# Designing a nanobody against CutA

The target is the divalent-cation tolerance protein CutA from Methylococcaceae.

Target sequence: MQECVVLSTSPDPDTARNLARRLVELELAACVNVIPGIESHYRWNGALECESEHLLLIKTHESRLIALEREIRKMVPYETPEFLVLPMKGGSEDYLAWMRQGLGLEVGS

Starting nanobody, numbered sequentially along the chain: QVQLVESGGGLVQAGGSLRLSCAASGRTLSDYAIAWFRQAPGKEREFVAAVKRSGNTFYADSVKGRFTISRDNAKNTVFLQMNSLKPEDTAVYYCAAPSPREALTKVSSRYYWGQGTQVTVSS

A model of the two together, with the target as the first chain:
């Protein structure tokens, strides 16, 4: 019963766009926001690194998470792709209903 | 650390085929994602194909449908089968082992790189 936002990243705009389209087509996401121009700062091999990436905010439901992660791992060219699940504490009723319809879930009215 | 060696390059006529090999010394390639890059004279090194540890594959648009990347864990080797070769495929081909956090499709000085093997496609 839990709507959630999944955070993931893409190394380039074509991958981000193709993934976003595919996730909505498969009803694994109701909506995907693609945010270009993020900086990812991390430690690698003893050094601090910075990479430019695209952030994806994936509006989905907990029932979709296994298939969603599988599709992301298939399409994103990272060996360890970002997949962070943020449960939604709430949202407006009509927006949440719209999300469930886009995911092919039964809509209560 | 892993040390990578490419082989299988050579001269081939347009429309022909070659199979490149990427082998590791002292380490198991099954622990790494492996990517192929190429560099033509006067150009930047560019992505060609990659295979994850899971077996998932990625291809540059320019080679999709013509090139196939595969791994043979029994031989500790990753192969790049190149079919329908074109003169624009002429380049030095490199295999690389990116880190888990780096994009397989981007050049990075942080990768473990092979020495390269020359592929020349004549018209």
């Amino acid at each position: 019963m839990q709507e959630c936002v999944v955070l993931s990243t893409s190394p380039d705009p074509d991958t981000a766009r193709n993934l976003a389209r595919r996730l909505v087509e498969l009803e694994l996401a109701a909506c995907v926001n693609v945010i270009p121009g993020i900086e990812s700062h991390y430690r690698w091999n003893g050094a601090l690194e910075c990479e430019s990436e695209h952030l994806l905010l994936i509006k989905t439901h907990e029932s979709r998470l296994i298939a969603l992660e599988r599709e992301i791992r298939k399409m994103v060219p990272y060996e360890t792709p970002e997949f962070l699940v943020l449960p939604m504490k709430g949202g407006s009723e009509d927006y949440l209903a719209w999300m469930r319809q886009g995911l092919g879930l039964e809509v209560g009215s | 650390q892993v040390q990578l060696v490419e082989s299988g390059g050579g001269l081939v006529q347009a429309g022909g085929s070659l199979r490149l090999s990427c082998a590791a010394s002292g380490r198991t390639l099954s622990d790494y994602a492996i990517a192929w890059f190429r560099q033509a004279p006067g150009k930047e090194r560019e992505f060609v194909a990659a295979v994850k540890r899971s077996g998932n594959t990625f291809y540059a648009d320019s080679v999709k449908g013509r090139f196939t990347i595969s791994r043979d864990n029994a031989k500790n080797t990753v192969f790049l089968q190149m079919n329908s070769l074109k003169p624009e495929d002429t380049a030095v081909y490199y295999c690389a082992a990116p880190s888990p956090r780096e994009a397989l499709t981007k050049v990075s000085s942080r990768y473990y790189w092979g020495q390269g093997t020359q592929v020349t496609v004549s018209s």

All structures and binding effects described here come from prediction rather than experiment.

## N56K + P100V + R101T + K106I

What happens when N56K in the binder's CDR2 joins P100V + R101T + K106I in CDR3?

Result: Predicted affinity falls sharply, and the starting design remains the template. In it, N56 and K106 hydrogen-bond to the backbone of target R73 and P11, respectively, P100 rests against target W44, and R101 forms a salt bridge with target E53. The variant cannot be placed reliably, so the costly change is unknown.

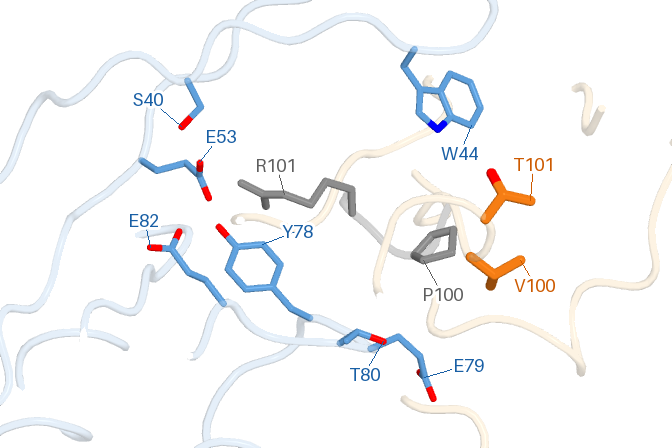
P100V + R101T near target W44, E53 and T80, with old side chains gray, new ones orange and target residues blue. These views use one predicted model apiece and draw its polar contacts as dashes; the text goes by what most predictions agree on, which may be fewer bonds.

## K52Y + K106I

Can uncharged side chains replace two lysines, in CDR2 and CDR3?

Result: The pair is predicted to be severely damaging. Binder K52 normally hydrogen-bonds to the backbone of target R73, V76 and Y78, where a helix gives way to a loop. Lysine can donate to several carbonyls at once, which tyrosine cannot. That may matter, but K106 changes too, and no dependable pose emerges.

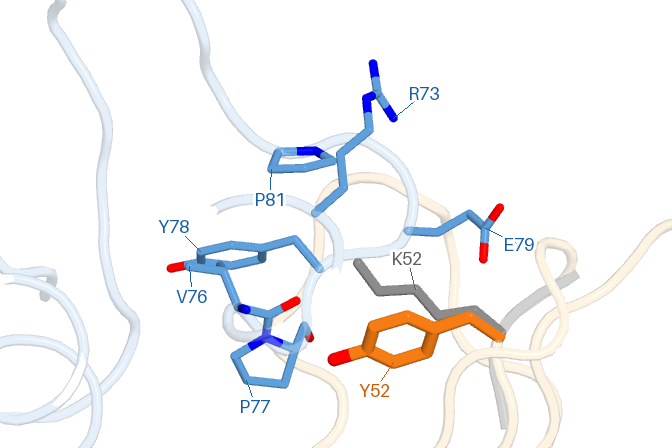
K52Y near target R73, V76 and Y78, with the variant overlaid on the earlier pose.

## P100K + R110Y

What if CDR3 gains a positive charge at 100 and gives one up at 110?

Result: This is expected to hurt badly. The template's R110 forms salt bridges with target strand residues E49 and E51, which tyrosine cannot reproduce. Replacing P100 may also loosen the stretch that bonds to the target's backbone at T80. The variant's placement is too uncertain to test either idea.

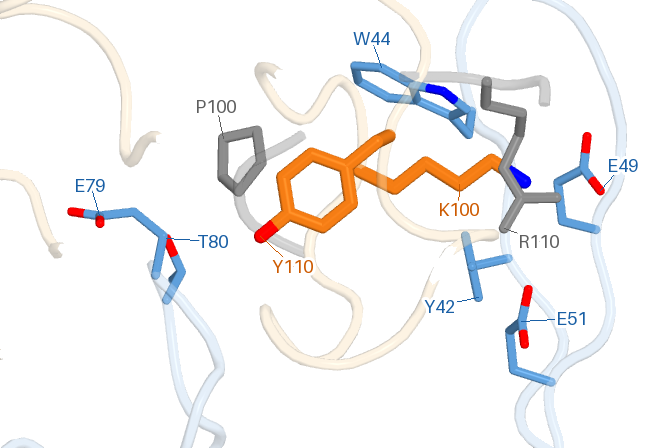
P100K + R110Y overlaid on the earlier pose, near target W44, E49, E51 and T80.

## N56T + L104K

How does threonine in CDR2 combine with an extra lysine in CDR3?

Result: Predicted affinity decreases greatly, with no trustworthy pose. Binder L104 lies against target P77 and shares a backbone hydrogen bond with it. A charged side chain may suit that nonpolar ring poorly, although N56T also alters the binder's contact with target R73.

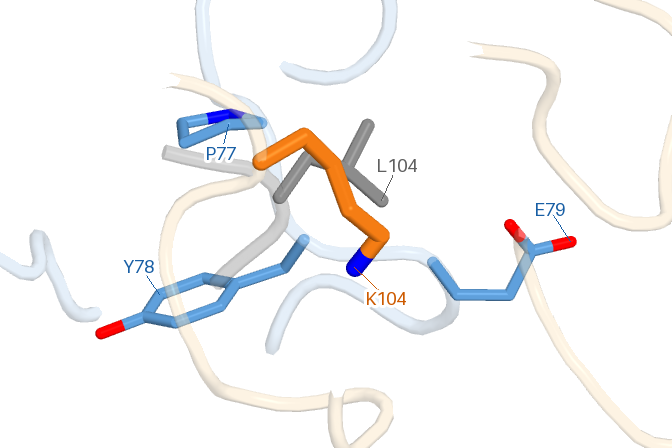
L104K beside target P77, Y78 and E79.

## R101M + A103G + K106R + R110K

Can CDR3 take methionine, glycine and two swaps between basic residues?

Result: The combination is predicted to be strongly deleterious, and its binding geometry is unresolved. Methionine cannot keep the salt bridge to target E53, and glycine removes the methyl group touching target P11 and Y78. The swaps preserve charge but alter reach. Any of these could contribute.

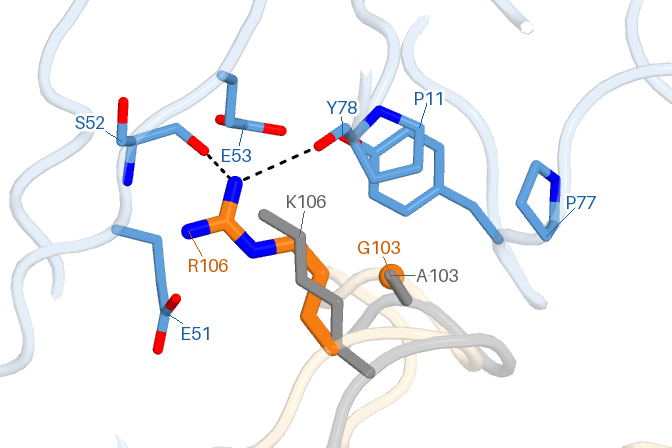
K106R + A103G near target P11, E51 and Y78.

## S99Q + E102K

What follows from lengthening binder residue 99 and reversing the charge at 102?

Result: Predicted affinity rises, and this variant becomes the template. Q99 keeps serine's contact with target W44 and adds a hydrogen bond to target Y42. Where E102 only grazed the target, K102 forms a salt bridge with E51, plausibly a better match for this acidic strand. The changes share the credit.

Nearby, binder P100 gains a backbone bond to target E79, while R110 loses its bridge to target E51 and K106 its bond to target P11.

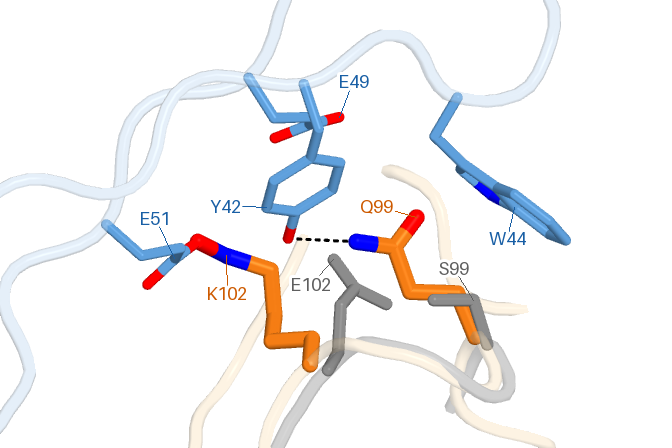
E102K + S99Q with target Y42, W44, E49 and E51.

## K52Q + A103K

Can a lysine be dropped from CDR2 while another is added to CDR3?

Result: A large drop in affinity is predicted, without a reliable pose. Neutral glutamine may hold the backbone of target R73, V76 and Y78 less well than lysine. Alternatively, K103 may crowd target P11 and Y78, where alanine fits.

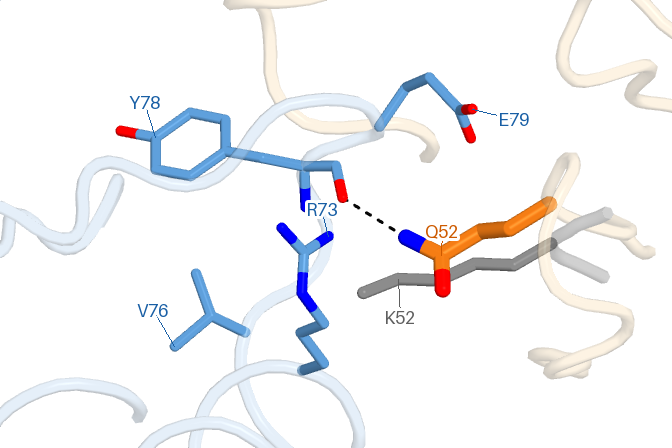
K52Q near target R73, V76 and Y78.

## P100E + R101P

What if the CDR3 proline shifts one place along, with glutamate filling in?

Result: The pair is predicted to be neutral, and the template stays. Binder E100 trades proline's backbone-to-backbone bonds with target E79 and T80 for other hydrogen bonds to W44 and T80. P101 loses the salt bridge to target E53 but touches Y42 and W44, while binder K102 gains a bridge to target E49. Gains may offset losses, suggesting that P100 and R101 are replaceable together.

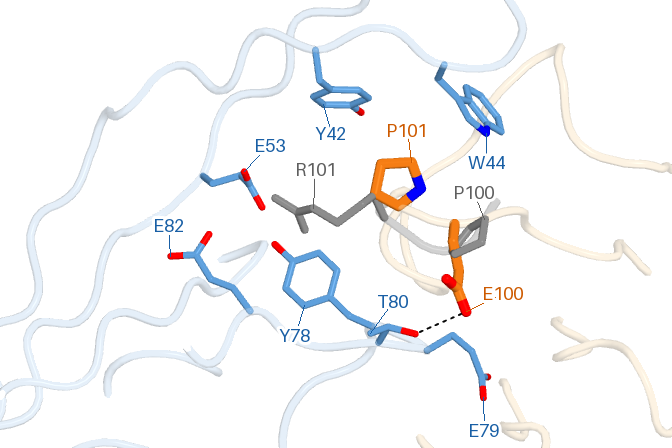
R101P + P100E near target Y42, W44, E53 and T80.

## K52S + K106Y

How do serine and tyrosine fare in place of the lysines at 52 and 106?

Result: Predicted affinity falls steeply, and the binder has no convincing placement. Serine is probably too short for K52's three backbone partners. Tyrosine also forfeits the salt bridge that K106 makes with target E51 in this template. Every K52 replacement so far fares badly, though each comes with a second change.

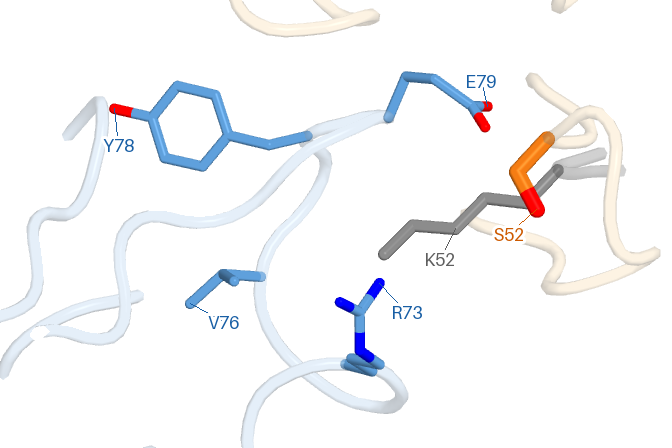
K52S near target R73, V76 and Y78.

## L104A + R110Y

What does trimming one CDR3 side chain and making another aromatic do?

Result: This variant is expected to hurt. Binder A104 retains both the backbone bond and the contact with target P77. Y110, however, has no lasting target contact, whereas arginine bridged to E49. That loss is the likelier cause, even though binder K102 picks up a bridge to E49.

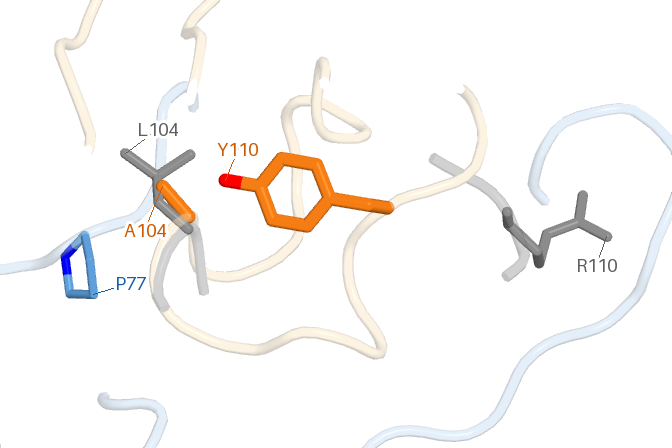
R110Y + L104A with target P77, the old binder overlaid on the new pose.

## R53Q + F58L + P100A + R101Y

What comes of replacing two arginines while shrinking binder residues 58 and 100?

Result: Predicted affinity decreases. Q53 keeps its backbone hydrogen bond to target E79 but loses the salt bridge, and Y101 loses the bridge to target E53. F58 covered target K74, M75, V76 and P77, whereas leucine reaches only P77. A100 keeps its backbone bonds but leaves target W44. With so many losses, no single change takes the blame.

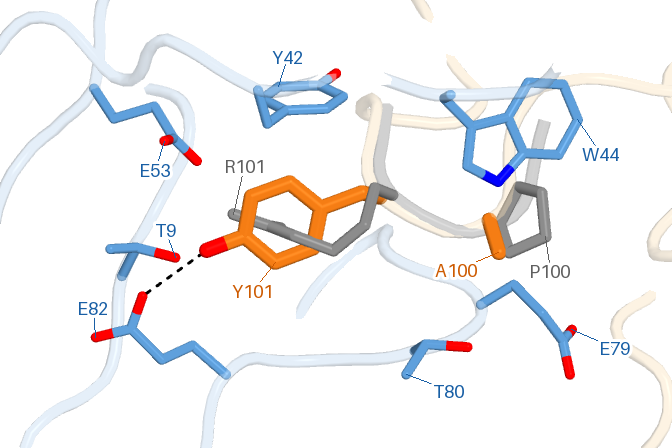
R101Y + P100A near target Y42, W44, E53 and E79.

## A33V + R110Q

How does a bulkier CDR1 residue pair with a neutral one at 110?

Result: The changes are predicted to be highly damaging. Binder V33 makes fuller contact with target E79, but Q110 gives up the E49 salt bridge and touches target W44 instead. Binder P100 also loses its backbone bond to target E79, and R101 its bridge to target E53. Lost charge, crowding by valine, or both may unsettle CDR3.

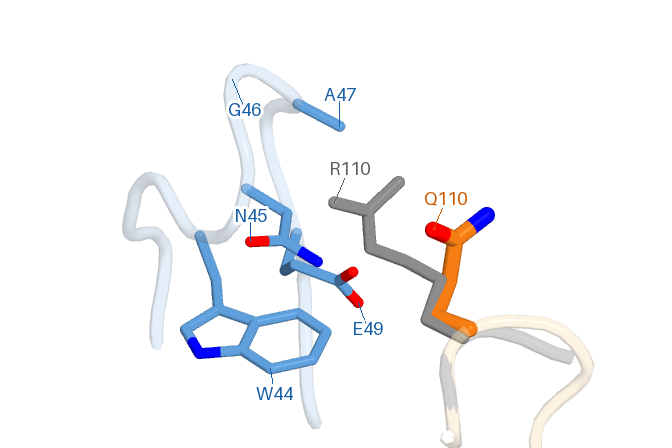
R110Q near target W44 and E49.

## F58Y + R101F

What about a hydroxyl on the ring at 58 and a new ring at 101?

Result: The pair is predicted to be deleterious. Binder Y58 touches only target P77, losing K74, M75 and V76, perhaps because its hydroxyl fits that patch poorly. F101 contacts target Y42, W44 and T80 but cannot bridge to E53. Since P101 was tolerated without that bridge, albeit alongside P100E, position 58 is a reasonable suspect.

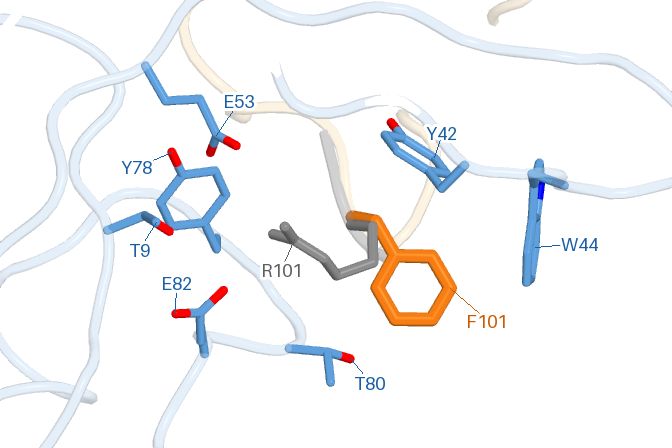
R101F among target Y42, W44, E53 and T80.

## Y32F + N56V

What happens when CDR1 and CDR2 each lose a polar group?

Result: Predicted affinity increases, and both changes enter the template. Binder V56 gives up the hydrogen bond to target R73 but stays against K74, whose hydrocarbon stem may suit valine. Binder F58 loses its own K74 contact, and residue 32 has no persistent target contact either way. The contacts do not clearly explain the gain.

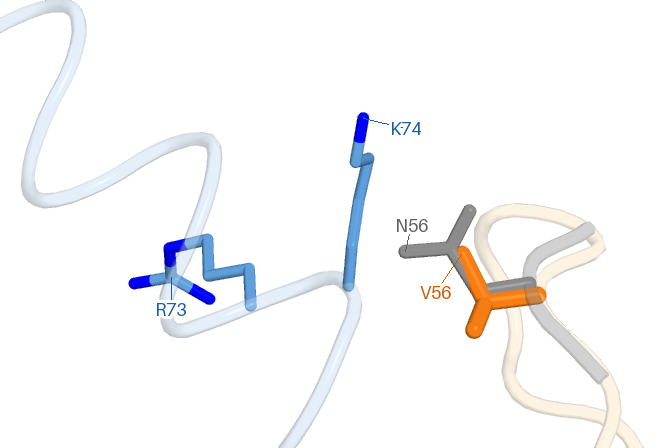
N56V beside target R73 and K74.

## K102W + A103Y

How do two neighboring aromatic residues fare in CDR3?

Result: They are expected to hurt considerably. Binder W102 spreads across target Y42, W44 and E49 but sacrifices the E51 salt bridge. Y103 touches target Y78 as well as P11, while binder R101 loses its contacts with target T80. Added bulk apparently fails to repay those losses.

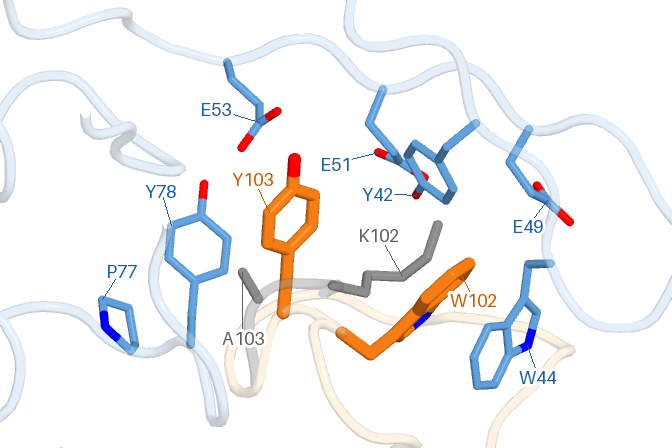
K102W + A103Y near target Y42, W44, E51 and Y78.

## D31S + P98I + L104A + Y111H

What follows from serine in CDR1 plus isoleucine, alanine and histidine in CDR3?

Result: The set is predicted to be beneficial and becomes the template. Binder A104 no longer rests against target P77 but keeps the backbone bond, suggesting that leucine is dispensable and that R110Y caused the earlier pair's decline. Binder residues 31, 98 and 111 make no consistent target contact before or after, so the contacts leave the improvement unexplained.

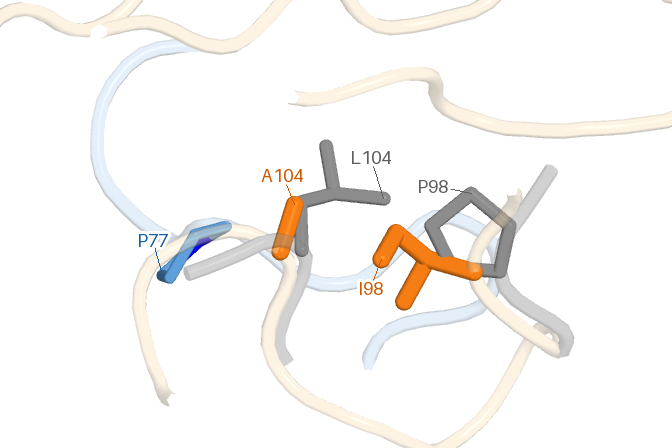
L104A + P98I, shown with target P77.

## The final design

The best design carries D31S + Y32F + N56V + P98I + S99Q + E102K + L104A + Y111H. Its predicted affinity is far above the starting design's, and its interface is modelled with confidence.

Final sequence: QVQLVESGGGLVQAGGSLRLSCAASGRTLSSFAIAWFRQAPGKEREFVAAVKRSGVTFYADSVKGRFTISRDNAKNTVFLQMNSLKPEDTAVYYCAAIQPRKAATKVSSRHYWGQGTQVTVSS

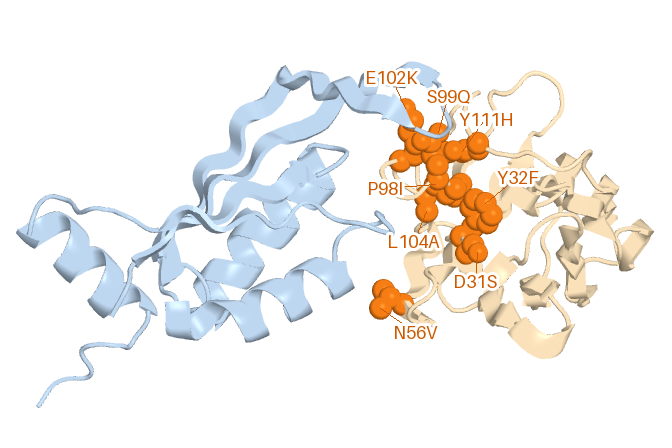
The final complex, with the target pale blue, the binder pale orange and changed side chains as orange spheres.

## What CutA wants from a binder

In CDR2, the predictions favor lysine at 52 for the backbone of target R73, V76 and Y78, arginine at 53 for target E79, and phenylalanine at 58 for target M75, V76 and P77. Valine at 56 suits target K74.

In CDR3, they favor positive charge facing the acidic strands: K102 for target E49 and E51, R110 for E49 and, less strictly, R101 for E53. Binder Q99 and P100 cover target W44, while the backbone at 100 and 104 bonds to the target's P77–T80 loop. Alanine suffices at 104, T105 touches target P77, and A103 and K106 meet target P11.

The predictions argue against replacing binder K52, F58 or K106, neutralizing R110, or putting large aromatics at 102 and 103. Because changes always come in groups, these preferences are inferences.